User: A tryptophan in a strand of the DUF3892 domain-containing protein lies beneath a loop of this 94-residue minibinder. What surrounds it?

Target: MRKLTVHFIEKDKKSKEAIQILKIGGVNNTGQRWAISTKEAIEGIRSGQWELFILANNNEIPVRIRQEENQPPVLIAQGDGYLHNLLEDLPEINSEEII

Starting binder: QQQEEEEEEEFRRDYQIFRYAYRKMRRERGLVFGEGSKPDDYSDEEVQIAYSAYYYLIAMRNTFRRDRRKFRRYRRHFRSLFRQFLRLIRRASQ

Predicted starting complex, target first:
């Protein structure tokens, strides 16, 4: 089981209905950047390939899957005392930007 | 206007302090930048806090003039992580 920290997201700004997170990404401790699609992230969570977290409020907040009836699954990071998805507060970084 | 000038001054100061410590950490740990890696299991708290703070700092720079609400939201997250990073560095130097 890999434990990974998510540092940035890529949003779909052309969505008509709601903000969609297309990709999430992070940096391995060696300095190598990684980025995966929301679909890849979900498949890895469900298969036990990894656990994903964000760093907020002096805590690691787990990234979980939210699945509503007749809707595609989405990634959620919900912190105590917050009503919104904290993944949406992460920096929006082009997949082409270099750290 | 005075609030914006104070925010700019604080941002400039925080940017300089963080960047110095961040670059020092990367040099000392031999971190090599690259793209296309697969996610890899890692749990070094100091490094991951620093990376998170770094991305918020970039986001602050990109939004400072274009979207002050986003800038302030990113700044809040950055300051929390920045404080944690500095505490870890001080502990390591003792």

Advisor: That is target W34, which forms a hydrophobic patch with L4, I36 and W50. The binder's loop crosses this patch, its second helix covers target H7, F8, V27 and P91, and its third reaches target D89 and E92. All structures and binding outcomes here are computed, not measured. Each design builds on the best so far, the parent.

User: Binder Y42, in the loop, rests against target N29. Do the predictions support keeping Y42S?

Advisor: Yes; it seems to boost modelled binding, and this design becomes the parent. S42 pairs backbones with target K3, contacts L4 and T5, and hydrogen-bonds to T5's backbone, while binder D41 takes up target N29. Serine probably lets the loop settle along the strand.

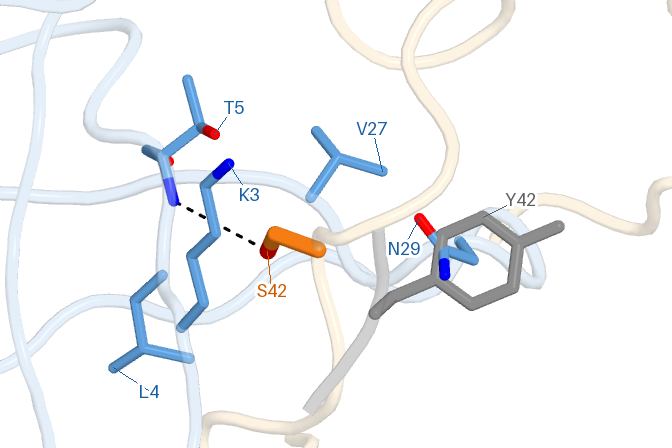
Y42S near target K3, L4, T5 and N29, with the old side chain gray, the new orange and target residues blue. Each close-up shows one of several predicted models, with close polar atoms joined by dashes; the description keeps to bonds found in a majority of the models.

User: Binder V32 bonds to target Q32, D40 to R2 and N28, and S42 to K3 and T5, while I49 grazes L55. Is binding lost with V32T+D40E+S42T+I49T?

Advisor: No, it is predicted to be preserved, and the parent stays. E40 loses the salt bridge to target R2, but T42 bonds to the backbone of K3 and T5, suggesting that threonine can stand in for serine.

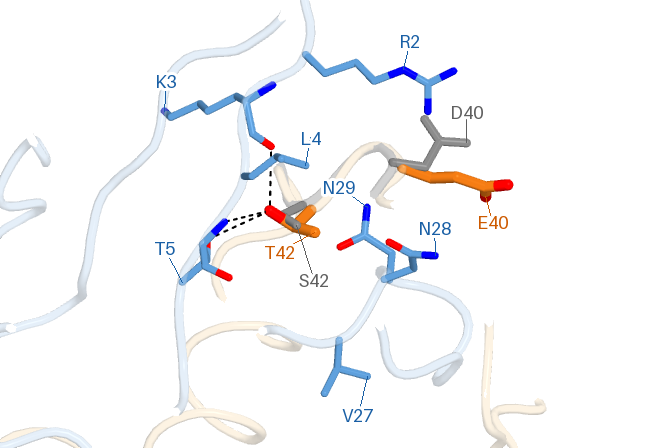
S42T and D40E beside target R2, K3, T5 and N28.

User: Binder S42 lies along target K3, L4 and T5. What does S42D alone do?

Advisor: Predicted binding strength decreases. D42 leaves the strand, making only a backbone hydrogen bond to target N29, and binder D41 loses its bonds there. A carboxylate cannot donate hydrogen bonds as a hydroxyl does, which may explain the poor fit.

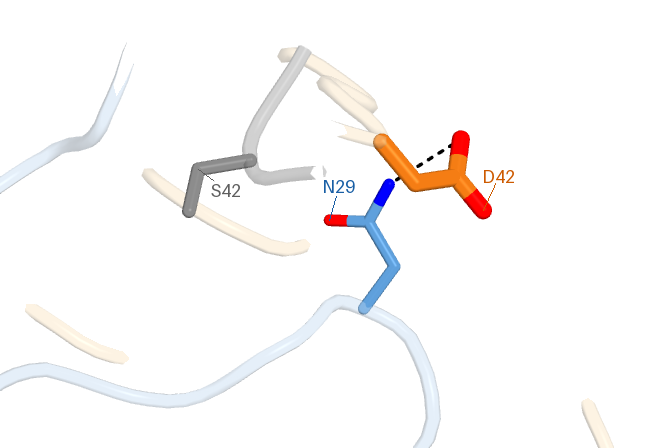
S42D near target N29, with the old binder laid onto the new pose.

User: Binder D40 forms a salt bridge with target R2 and a backbone bond with N28. Does binding drop with D40G?

Advisor: No, it holds steady in the prediction. Glycine keeps only the backbone bond, so the salt bridge appears dispensable.

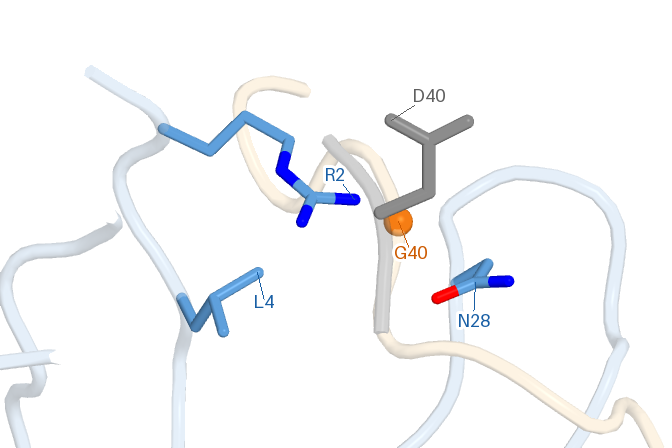
D40G beside target R2, L4 and N28.

User: Binder E35 pairs with target R33, P39 sits on the W34 patch, V47 touches N29, and R76 has no lasting partner. Would E35Q+P39G+V47T+R76Q be a step backward?

Advisor: Yes, modelled binding worsens. G39 merely brushes target R2 and N29, Q35 and T47 disengage, and binder G34 and G36 lose their backbone bonds to target R33. Losing proline's packing and rigidity is a plausible cause, though the substitutions are not separated.

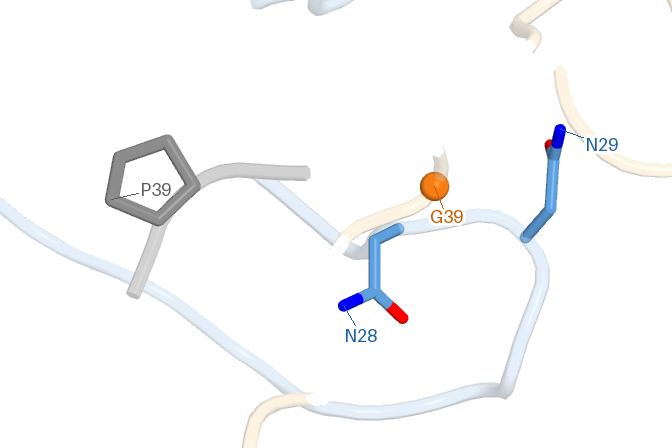
P39G near target N28 and N29, with the old binder laid onto the new pose.

User: Binder P39 nestles against target L4, W34, I36 and W50. Should P39F be carried forward?

Advisor: No; it seems to undermine predicted binding severely. Phenylalanine still reaches target W34, I36 and W50, but the loop loses bonds to Q32 and R33. Hydrophobicity alone appears insufficient: proline's compact ring probably also sets the loop's shape.

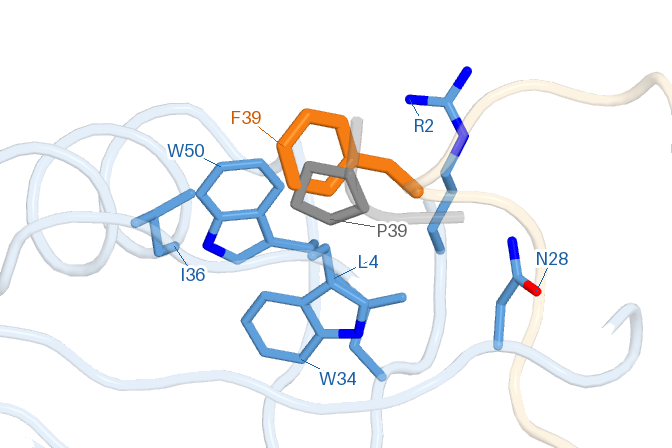
P39F among target L4, W34, I36 and W50.

User: In the binder's loop, V32 bonds to target Q32, S37 to R33, S42 to K3 and T5, and D44 to N29. Is binding lost with V32R+S37N+S42R+D44S?

Advisor: No, computed binding is preserved. Several contacts with target N29 disappear, but R42 keeps the K3 backbone pairing and adds a salt bridge to E60. A long side chain can apparently fit here if the loop stays on the strand.

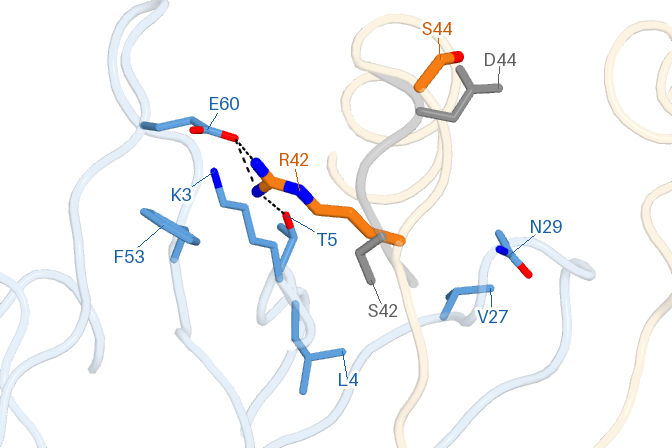
S42R and D44S with target K3, T5, N29 and E60.

User: Binder E35 makes a salt bridge with target R33. What is the impact of E35V?

Advisor: Expected binding strength is unaffected. Valine leans against target R33 instead, suggesting that nonpolar contact serves about as well as the charge pair.

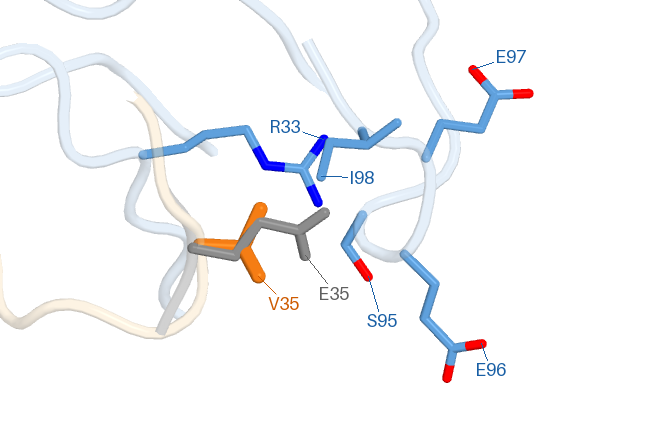
E35V beside target R33, E97 and I98.

User: Binder R12 has no stable contact, V32 bonds to target Q32, S42 follows K3 to T5, and S80 skims N58. Does binding drop with R12Y+V32I+S42Y+S80N?

Advisor: Yes, it is predicted to drop. The binder shifts, I32 and Y42 find no lasting partners, and loop bonds to target R33 break. Restoring tyrosine probably undoes the earlier gain, although the other substitutions may contribute.

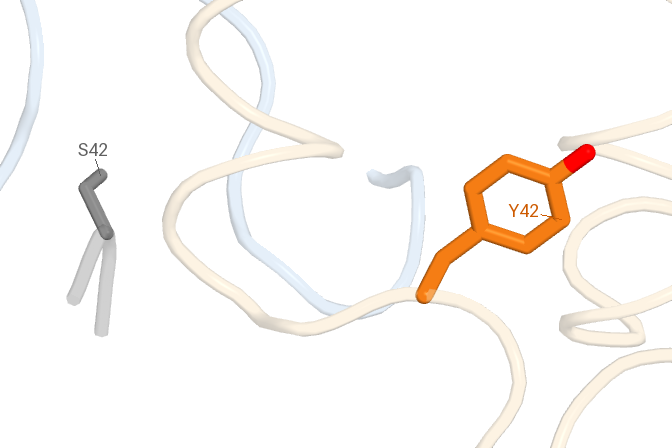
S42Y, with the old binder laid onto the new pose and no target residue near enough to draw.

User: Binder Y55, on the second helix, touches target H7, F8, V27, P91, I93 and I99. Would Y55M be a step backward?

Advisor: No, the prediction is more like standing still. Methionine retains only target F8 and P91, while binder Y51 also picks up F8, perhaps compensating for the missing ring.

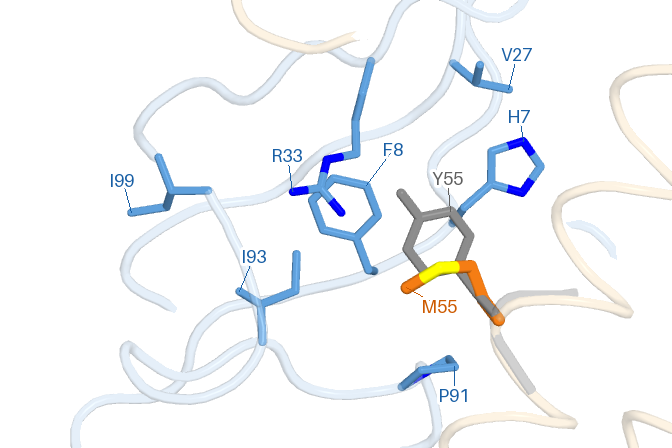
Y55M among target H7, F8, V27, P91 and I93.

User: Binder F33, in the loop, lies against target I99. Is F33L worth adopting?

Advisor: It is optional; modelled binding seems unaffected, so the parent still carries only Y42S. Leucine touches target G31 instead, implying that the aromatic contact is replaceable.

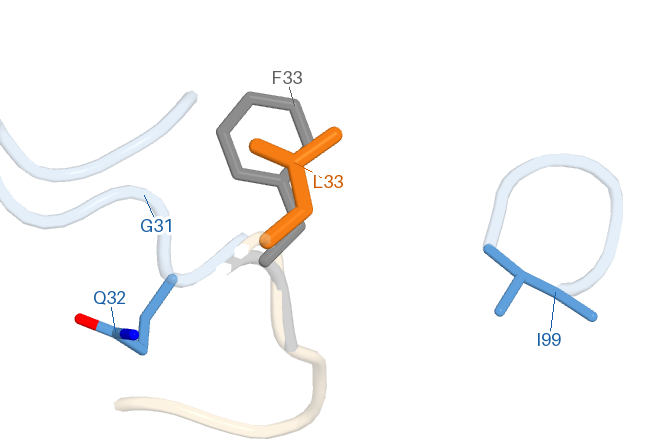
F33L near target G31, Q32 and I99.

User: Binder L31 touches target T30, Y56 covers L90 and P91, K70 pairs with E92, and R76 has no regular contact. Is binding lost with L31I+Y56F+K70I+R76Y?

Advisor: Yes, predicted binding declines sharply. The binder cannot be placed reliably, so contacts cannot explain the result or single out a substitution.

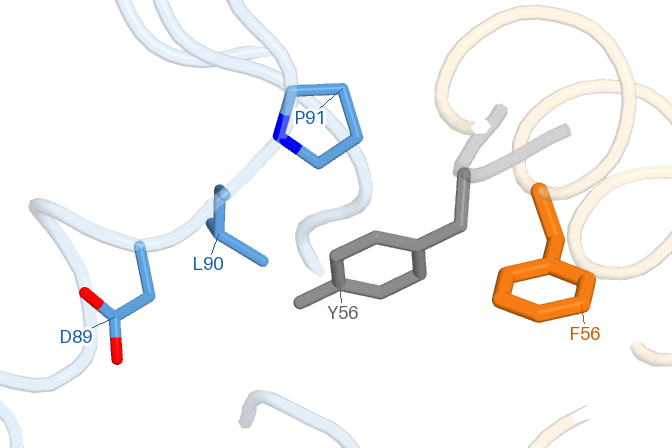
Y56F near target D89, L90 and P91, with the variant laid onto the parent's pose.

User: Binder V32 bonds to target Q32, S37 to R33 and Q84 to N58, while I49 grazes L55. How does V32T+S37G+I49V+Q84N affect binding?

Advisor: Computed binding strength is about the same. G37 keeps the backbone pairing with target R33, which needs no side chain, N84 still bonds to N58, and V49 meets L55. These similar contacts probably explain the tolerance.

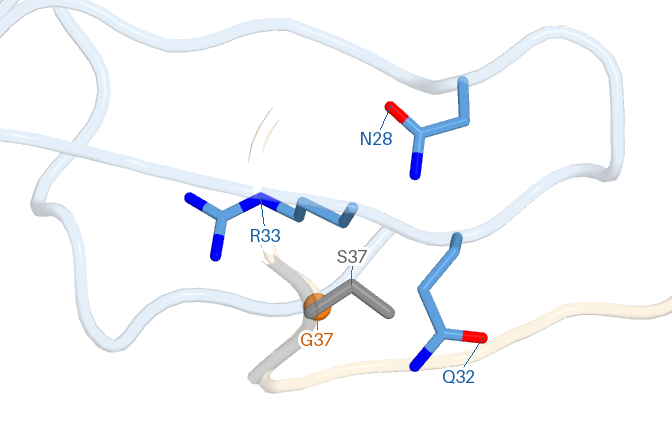
S37G beside target N28, Q32 and R33.

User: Binder Y55 spans the largely nonpolar surface around target F8 and P91. Does binding drop with Y55R?

Advisor: Yes, it drops in the prediction. Arginine keeps both those contacts and bonds to target E92's backbone, but lies near target R33, and binder K70 loses its salt bridge. Since methionine is tolerated, charge repulsion is a likelier cause than loss of the ring.

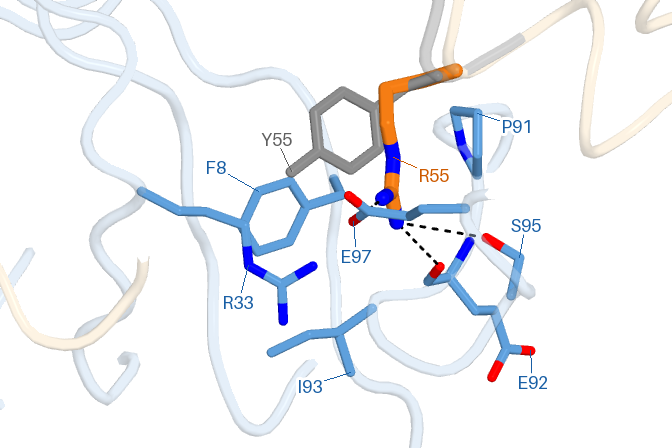
Y55R with target F8, R33, P91 and E92.

User: Binder F33 touches target I99, Q48 and Y51 both contact H7, V27 and N29, and Y55 covers the F8 surface. Would F33S+Q48T+Y51N+Y55W be a step backward?

Advisor: No, it is a predicted step forward and becomes the parent. W55 keeps all of tyrosine's partners and adds target R33. S33 bonds to target Q32 and I99, T48 touches T5, and N51 rests on H7 and V27. Binder R26 now reaches target G31 and I99, though the E35 salt bridge goes. A broader ring with smaller neighbours may fit more closely, but no single substitution can take the credit.

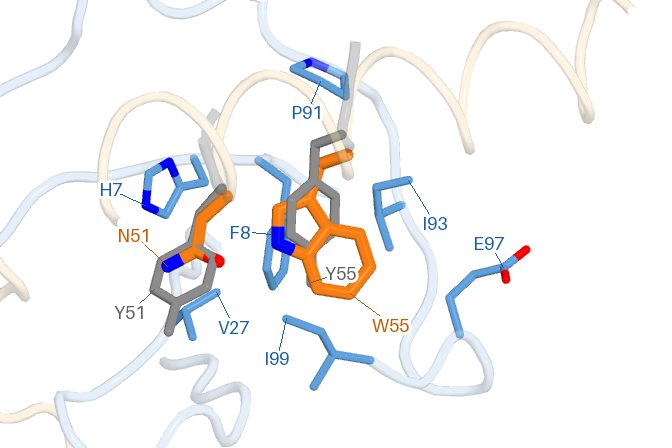
Y55W and Y51N among target H7, F8, V27, P91 and I99.

User: In this parent, binder P39 sits on target W34, I36 and W50. Should P39E be included?

Advisor: No; it seems to weaken modelled binding greatly. Glutamate holds no contact, the binder shifts, and its R26 loses target G31 and I99. A charged, flexible residue probably suits neither the hydrophobic patch nor the loop's shape.

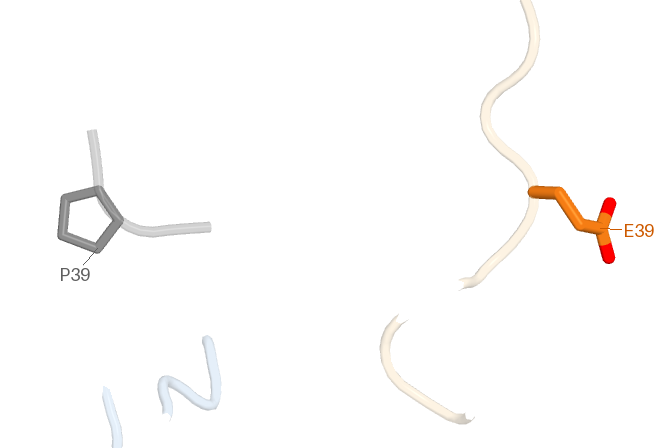
P39E, with the old binder laid onto the new pose and no target residue within drawing range.

User: Binder V32 bonds to target T30 and Q32, E35 leans on R33, S42 bonds to T5, and I58 touches I93 and E97. Is binding lost with V32S+E35Y+S42M+I58R?

Advisor: Yes, predicted binding declines steeply. The pose moves and all three substituted loop residues lose contact. R58 gains a salt bridge to target E97 but approaches R33. Repulsion and loop disruption may both contribute.

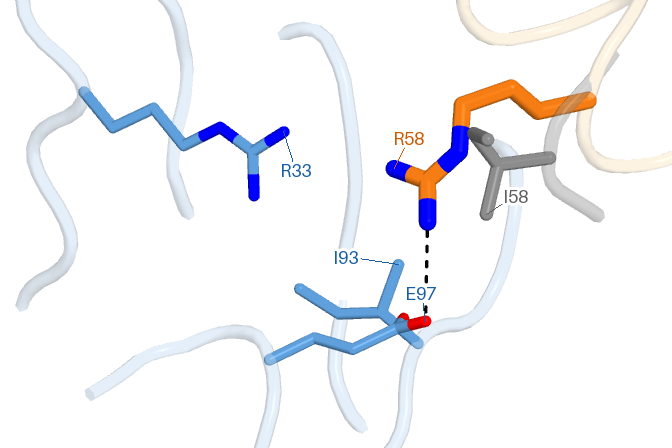
I58R beside target R33, I93 and E97.

User: Which design comes out best, and what does this target want?

Advisor: The best carries F33S+Y42S+Q48T+Y51N+Y55W and is predicted to bind far better than the start, with a confidently modelled interface.

Final binder: QQQEEEEEEEFRRDYQIFRYAYRKMRRERGLVSGEGSKPDDSSDEEVTIANSAYWYLIAMRNTFRRDRRKFRRYRRHFRSLFRQFLRLIRRASQ

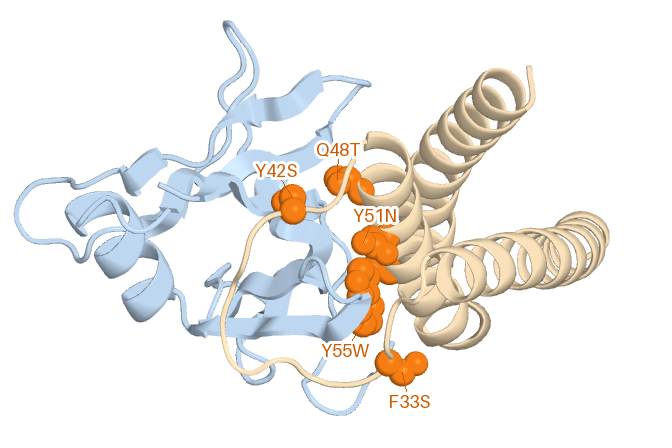
The final complex, with the target pale blue, the binder pale orange and substituted side chains as orange spheres.

The predictions favor a binder loop that pairs its backbone with target T30, Q32 and R33 and sets P39 on target W34, I36 and W50. At binder position 42 they favor serine against target T5, with threonine and arginine tolerated in combinations. Position 55 suits a large, uncharged side chain over target F8 and P91, best seen as tryptophan alongside binder S33, T48 and N51. The salt bridges from binder positions 35 and 40 appear optional.

The predictions argue against replacing binder P39, placing aspartate or tyrosine at 42, or putting arginine near target R33, at binder position 55 and possibly 58.